# Reading an interface, mutation by mutation: a minibinder against a C_GCAxxG_C_C family protein

The target is a C_GCAxxG_C_C family protein from Erysipelotrichaceae.

Target sequence: MNHKIQAITNFEKGYNCAQAVACAYADDLGIDEELLFRLTEGFGGGFAHMGYMCGTLSGLTIVESYRKCRDMKHMPNGKLETYAHIQPIIQAFQKEIKAVNCKDILEKGDQTLINGKKKCCRSCVMMACDLLDHPWIEN

Starting design, a minibinder: GLTEKELQAKIKREVFALYDERAKIYSVRLNDAIRNGGSKEEEDAILDDFINLLAEINARVTEELRAQ

Predicted structure:
Amino acid sequence: MNHKIQAITNFEKGYNCAQAVACAYADDLGIDEELLFRLTEGFGGGFAHMGYMCGTLSGLTIVESYRKCRDMKHMPNGKLETYAHIQPIIQAFQKEIKAVNCKDILEKGDQTLINGKKKCCRSCVMMACDLLDHPWIEN
Amino acid sequence: GLTEKELQAKIKREVFALYDERAKIYSVRLNDAIRNGGSKEEEDAILDDFINLLAEINARVTEELRAQ
Repeated sequence: MNHKIQAITNFEKGYNCAQAVACAYADDLGIDEELLFRLTEGFGGGFAHMGYMCGTLSGLTIVESYRKCRDMKHMPNGKLETYAHIQPIIQAFQKEIKAVNCKDILEKGDQTLINGKKKCCRSCVMMACDLLDHPWIEN
Repeated sequence: GLTEKELQAKIKREVFALYDERAKIYSVRLNDAIRNGGSKEEEDAILDDFINLLAEINARVTEELRAQ
């Protein structure tokens, strides 16, 4: 299944933005979808409805953390490599969406409802999937 | 109540599952457009068609909920 199609379907089924993105990658990661669903529940609405970091960026970060995470037995320096991998992805999101916080995205974005979901939120779900799937974006 | 919310969630999941094979068609179309170097406009058109399918699915959910 194309991840963008799956993530949009998840979002329309009632998943929050973080769940929608992260759960779309469950099969690719070899992780139980219900586990990802439970772990991401609290990141909706910009971190528990606080309007902070967009839930799609939280979901993206969980996916890339799992892919890039250092071995638990490694020395601590491996975490900086994970940060350096994720930072440009978040910066690309910020460049395209013009914000990273849920509050700012909603204030600046198209809040028109399509199928009961805000257009700007769906755009963030799709952008997160684009950034996760396309190595050419990384270049 | 809680029972109604649980029933709504169950019905929604069941209705979406009926459309899984149709959703795969859009997944294949989108992947083919990307693989063949399709334009942003071609990809957006496929996504718009899929969003229209989601509208049909949600209308079916509403119909099934009214039948309760």

Every structure and every verdict below comes out of computation; nothing here has been measured at the bench.

## The target's N-terminus and first helix

Each mutant is compared with the best design so far, beginning with the starting design. In helix 1 of the binder, S27 packs against the target's M1 and I5, and its side chain hydrogen-bonds to the backbone of N2. Before I put S27P on the order sheet, tell me: is it predicted to hurt binding to the target?

Yes, predicted binding suffers badly, and S27 stays. The model no longer settles on a trustworthy placement for the mutant. A likely reason is that proline fits poorly inside a helix.

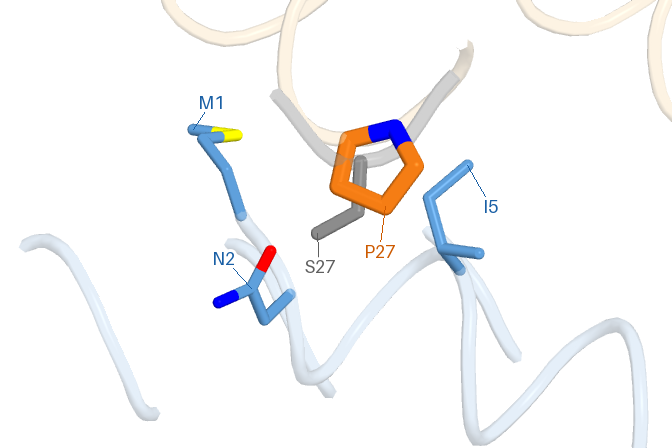
Close-up of S27P, with the old side chain in gray, the new one in orange and the target's M1, N2 and I5 in blue. Dashes in these pictures mark polar contacts in a single prediction; the description keeps to bonds found in a majority of the models.

F50, in the binder's helix 2, packs on the target's I5 and I8. Does F50E improve the predicted complementarity at this interface?

No, predicted binding worsens by a wide margin, so F50 is kept. The mutant has no reliably predicted pose, and so no new contacts to read. Glutamate probably suffers here because it puts a negative charge where a greasy ring met two greasy isoleucines.

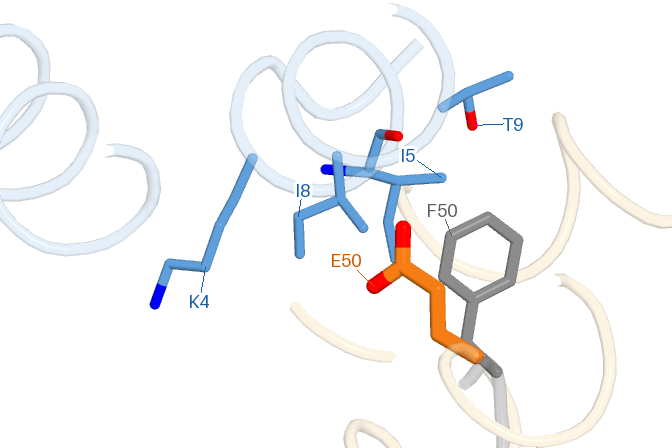
Close-up of F50E, laid onto the earlier design's pose, with the target's K4, I5, I8 and T9.

One helical turn earlier on the binder, L47 lies against the target's K4. Suppose L47R were present. Would this binder become a poorer predicted binder of the target?

Yes, a much poorer one, and L47 remains in the best design so far. Again the prediction offers no dependable arrangement of the two chains. Arginine and K4 are both positively charged, so repulsion is a reasonable suspect.

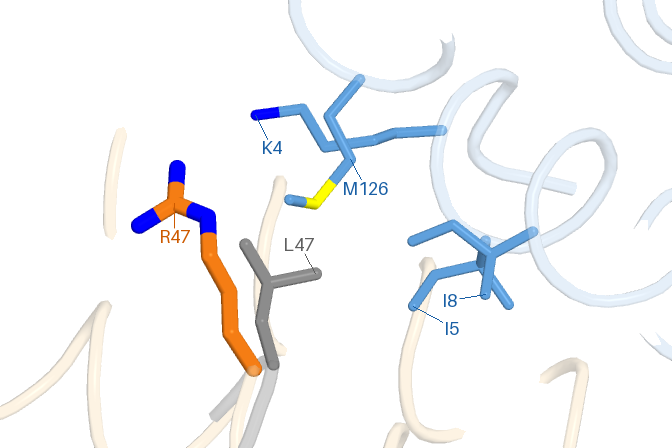
Close-up of L47R, laid onto the earlier design's pose, with the target's K4, I5, I8 and M126.

K24, in helix 1 of the binder, sits at the edge of the interface, with only a marginal contact to the target's M1. Does K24F hurt the binder's predicted binding?

Yes, it hurts a great deal, and the lysine stays. The model loses its confidence in how the mutant docks. K24 did so little at the interface that its contacts don't explain the size of the drop; swapping a charged side chain for a large greasy one at the edge may be part of it.

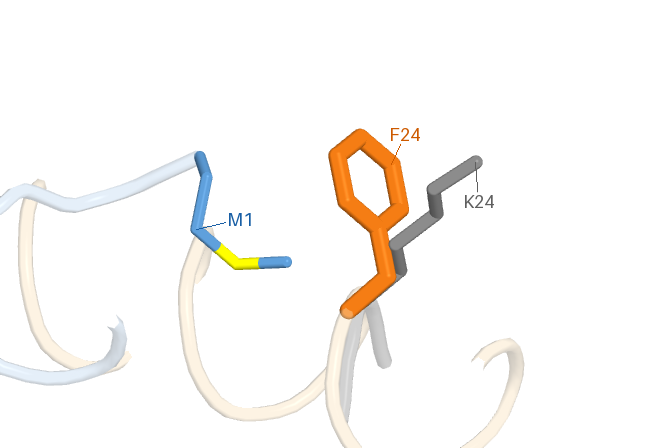
Close-up of K24F, laid onto the earlier design's pose, with the target's M1.

Back to F50, which packs on the target's I5 and I8, and a gentler change: one greasy side chain for another. Is the F50M variant predicted to be worse at binding the target than the best design so far?

Yes, it is far worse, and F50 is kept. Yet M50 still packs on I5 and I8. What disappears lies elsewhere: the hydrogen bond from the binder's K12 to the backbone of E12, and the packing of the binder's F16 on T9. Methionine lacks the aromatic ring, which may matter here, though the contacts alone don't account for so large a fall.

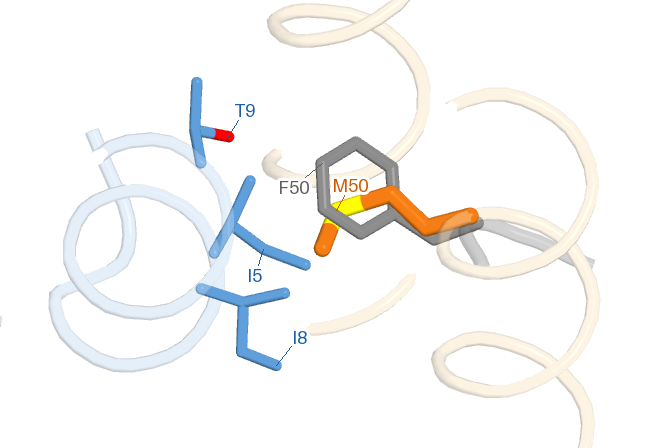
Close-up of F50M, with the target's I5, I8 and T9.

S27 returns, still touching M1 and I5 and bonded to the backbone of N2. Before I put S27R on the order sheet, tell me: is it expected to hurt binding to the target?

Yes, predicted binding suffers, though less drastically than in the mutants above, and S27 stays. R27 packs on I5 and Q6 and hydrogen-bonds to Q6, but the contacts with M1 and N2 are gone. The binder's N31 and N58 also lose their hydrogen bonds to N2 and E12. Arginine is much larger than serine, so it may push its surroundings out of place.

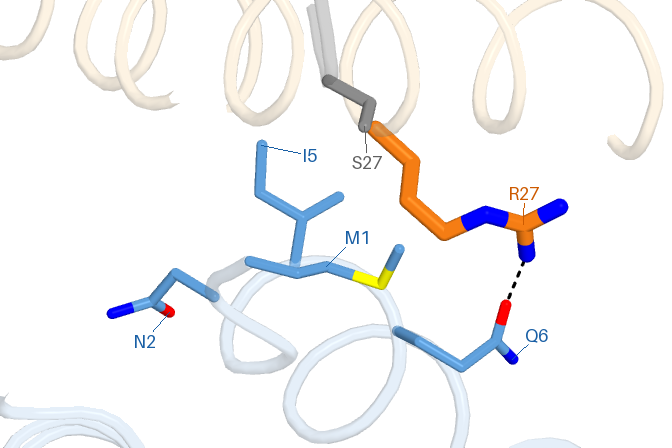
Close-up of S27R, with the target's M1, N2, I5 and Q6.

## The patch around E12 and N115

Now two mutations arrive together in the binder's helix 2. A55 only grazes the target's N115, while N58 hydrogen-bonds to E12. Does the double mutant A55H/N58T improve predicted complementarity at the interface?

Yes, predicted binding improves greatly, and both mutations are carried forward. H55 hydrogen-bonds to E12 and packs on I114 and N115; T58 packs on N115. In helix 1, Y19 now packs on E12 and K13, and D20 forms a salt bridge with K13. That pairing of opposite charges may help, but this mutant cannot say which mutation deserves the credit.

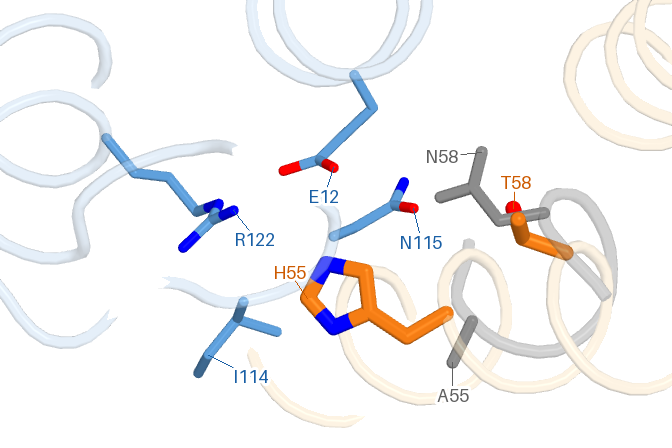
Close-up of A55H/N58T, with the target's E12, I114, N115 and R122.

The best design so far therefore has H55, bonded to E12 and packed on I114 and N115. Suppose H55A were present, restoring the original alanine but leaving T58. Would this binder become a poorer predicted binder?

No, a better one, and H55A is carried forward. A55 keeps only its packing on N115, while T58 gains a hydrogen bond to that same N115. Perhaps the smaller alanine leaves T58 more room to reach it. The best design so far now differs from the starting design only by N58T.

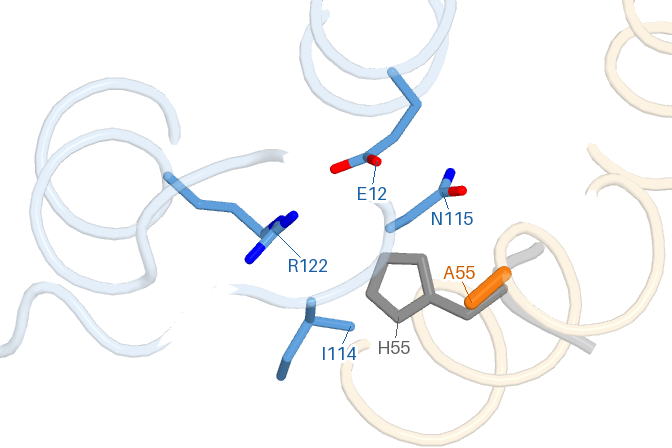
Close-up of H55A, with the target's E12, I114, N115 and R122.

## Both binder helices, from N2 to M126

In helix 1, D20 holds its salt bridge with the target's K13, and N31 hydrogen-bonds to N2. Does the double mutant D20Q/N31T hurt the binder's predicted binding?

Yes, it hurts, and neither mutation is kept. Q20 hydrogen-bonds to Q6 and K13 and packs on T9, but it is uncharged, so the salt bridge is gone. T31 hardly meets N2 and makes no hydrogen bond to it. Either loss could weaken the predicted fit, and the pair doesn't show which one counts.

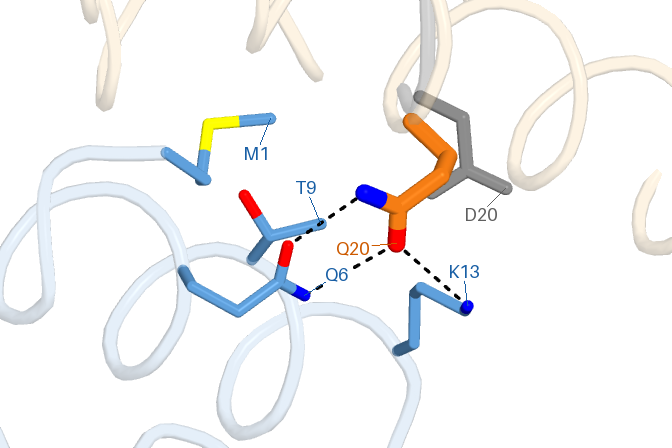
Close-up of D20Q, with the target's M1, Q6, T9 and K13.

Two residues at the fringe of helix 1 change next: K24, slightly in contact with M1, and Y26, slightly in contact with I5. Is the K24F/Y26L variant predicted to be worse at binding the target than the best design so far?

Yes, far worse, and both original residues stay. No pose can be trusted for this mutant. K24F alone gave a similarly large drop in the starting design, so it may be enough to explain this one; what Y26L adds remains unknown.

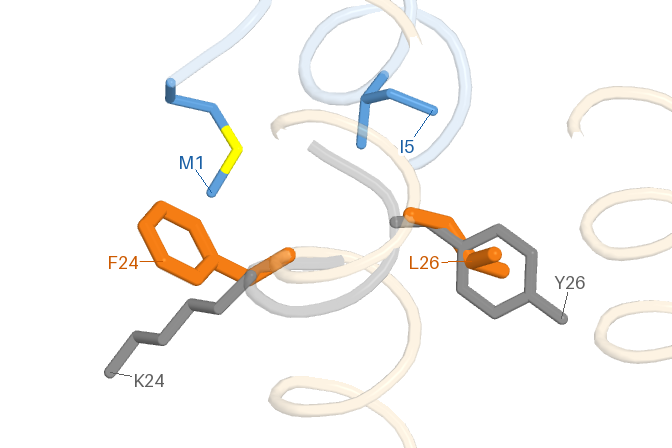
Close-up of K24F/Y26L, laid onto the earlier design's pose, with the target's M1 and I5.

In helix 2, L47 packs on K4 and F50 on I5 and I8. Before I put L47I/F50Y on the order sheet, tell me: is the pair predicted to hurt binding to the target?

No, it's essentially neutral, and the best design so far stays as it was. I47 packs on K4 and M126. Y50 keeps I5 and I8 and adds a hydrogen bond to T9. Both changes are mild: one greasy side chain replaces another, and tyrosine preserves the aromatic ring.

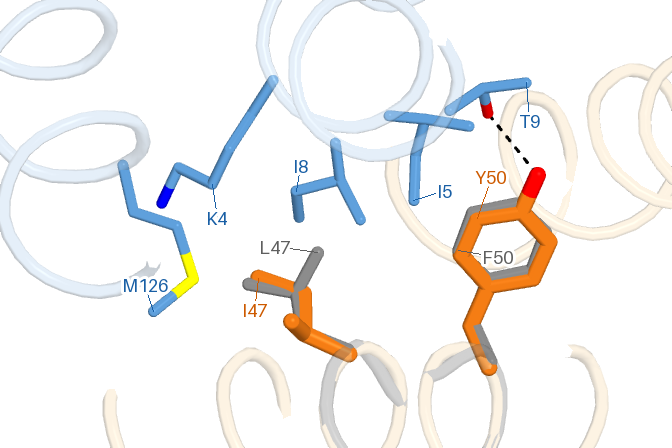
Close-up of L47I/F50Y, with the target's K4, I5, I8, T9 and M126.

A55 packs on N115, close to where T58 makes its hydrogen bond. Does A55L improve the predicted complementarity here?

No, predicted binding worsens, and alanine is retained. L55 still packs on N115, but T58 loses its hydrogen bond to that residue. Leucine's extra bulk may be crowding the spot.

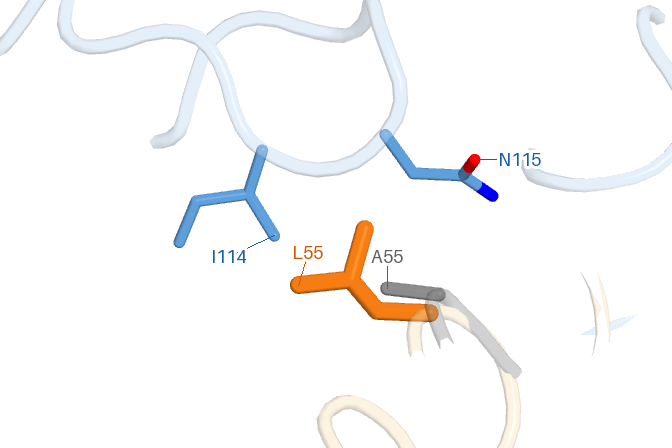
Close-up of A55L, with the target's I114 and N115.

## From K4 to K13 and R122

D20 makes its salt bridge with K13, and L47 packs on K4. Suppose D20N/L47Y were present. Would this binder become a poorer predicted binder?

Yes, a much poorer one, and neither mutation is adopted. N20 still hydrogen-bonds to K13, and Y47 packs on K4, I5, I8 and M126. On paper that is broader contact, so the contacts don't explain the result. Tyrosine's size and polarity are possible culprits, but two mutations came at once.

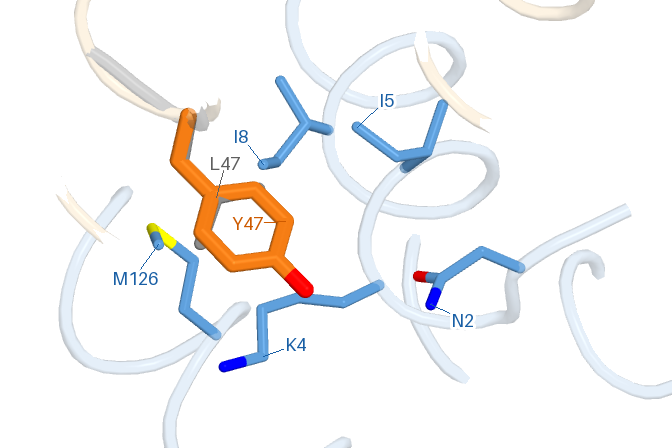
Close-up of L47Y, with the target's N2, K4, I5, I8 and M126.

F16, in helix 1, packs on K13, while K24 still has its faint contact with M1. Does F16W/K24V hurt the binder's predicted binding?

Yes, it hurts severely, and F16 and K24 both remain. The prediction gives no firm position for the mutant. Tryptophan is bulkier than phenylalanine, and valine removes lysine's charge; either could be responsible, and this pair can't separate them.

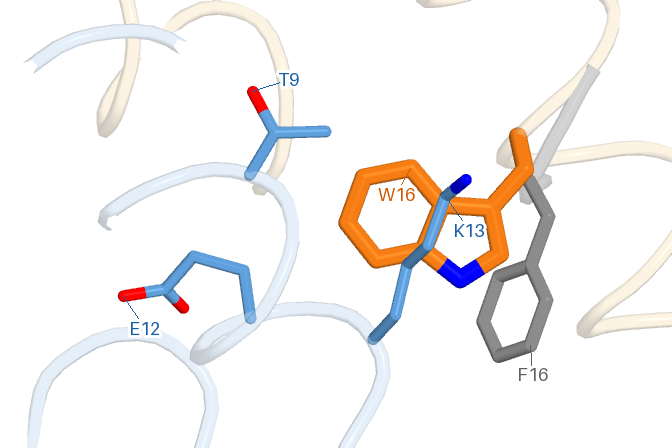
Close-up of F16W, laid onto the earlier design's pose, with the target's T9, E12 and K13.

I51, in helix 2, packs on the target's R122. Aspartate would bring a negative charge to that positive partner. Is the I51D variant predicted to be worse at binding the target than the best design so far?

Yes, it is far worse, and I51 stays. The expected salt bridge with R122 does form, D51 packs on I114, and its backbone hydrogen-bonds to N115. But Y19 and T58 both lose their hydrogen bonds to N115. Giving up a greasy side chain for a small charged one may cost more than the salt bridge returns.

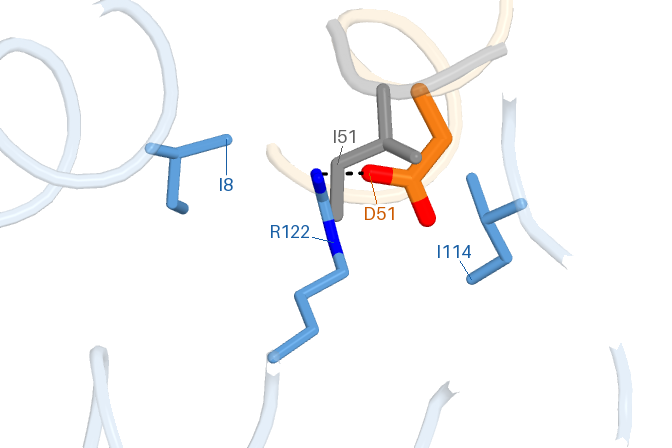
Close-up of I51D, with the target's I8, I114 and R122.

F16 again, packed on K13, this time with a closer relative. Before I put F16Y on the order sheet, tell me: is it predicted to hurt binding to the target?

No, it's essentially neutral, and F16 stays in the best design so far. Y16 still packs on K13, and its side chain adds a hydrogen bond to that residue's backbone. Keeping the aromatic ring probably preserves what matters; the extra bond brings no clear predicted gain.

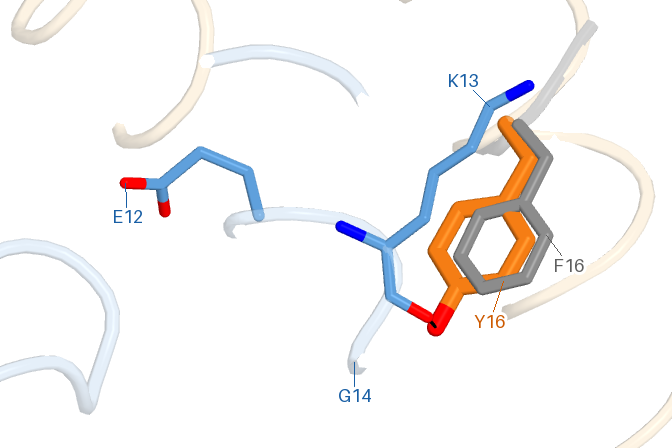
Close-up of F16Y, with the target's E12, K13 and G14.

D20, in its salt bridge with K13, and L47, packed on K4, change together once more. Does D20N/L47M improve predicted complementarity?

No, predicted binding is unchanged, and the best design so far stands. N20 hydrogen-bonds to K13, and M47 packs on K4, I5, I8 and M126, the same residues Y47 touched. With N20 common to both mutants, the contrast points to tyrosine at 47 as the problem in the earlier pair. Methionine is greasy like leucine, which may be why it is tolerated.

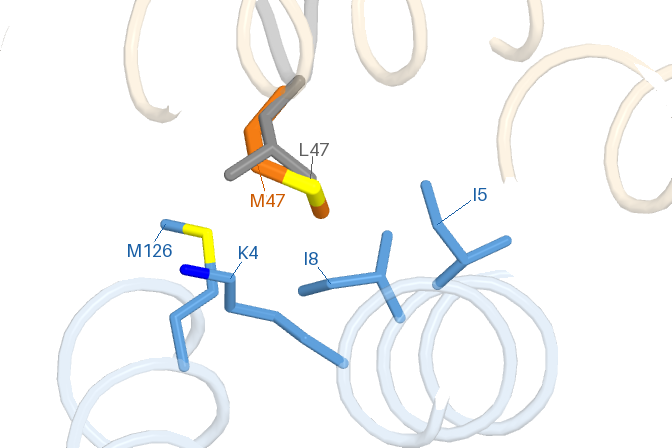
Close-up of L47M, with the target's K4, I5, I8 and M126.

The best design overall is the starting design with one lasting mutation, N58T, and it is predicted to bind far better than the start.

Final design: GLTEKELQAKIKREVFALYDERAKIYSVRLNDAIRNGGSKEEEDAILDDFINLLAEITARVTEELRAQ

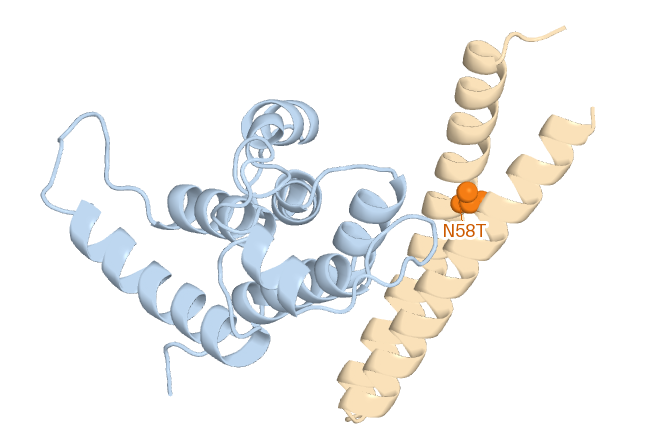
The whole final complex, with the target in pale blue, the binder in pale orange and the side chains that differ from the start as orange spheres.

## What this target wants from a binder

The predictions favor a greasy center facing the target's K4, I5 and I8. Position 50 wants an aromatic ring: phenylalanine works and tyrosine is tolerated, while methionine and glutamate fare far worse. Position 47 wants a greasy, non-aromatic side chain. Leucine serves, and isoleucine and methionine pass in pairs; arginine fails, and tyrosine very probably does. Position 51 should stay greasy beside R122, even though an acid there can form a salt bridge.

Around E12, K13 and N115, the predictions favor threonine at 58, the one change separating the final design from the start. They also favor a small alanine at 55, since histidine and leucine both rank lower. Position 16 suits phenylalanine or tyrosine; tryptophan is in doubt, having been tried only alongside K24V. At 20, aspartate pairs well with K13, and asparagine appears tolerable. Glutamine is unresolved, because it came with N31T.

Near M1 and N2, serine at 27 is worth keeping: proline and arginine both lose ground. N31 hydrogen-bonds to N2, but its own importance hasn't been isolated. Finally, leave K24 alone. Phenylalanine there is heavily penalized even by itself, and valine appears only in a failing pair. That lysine hardly meets the target, a reminder that a residue can matter to a prediction for reasons its contacts don't show.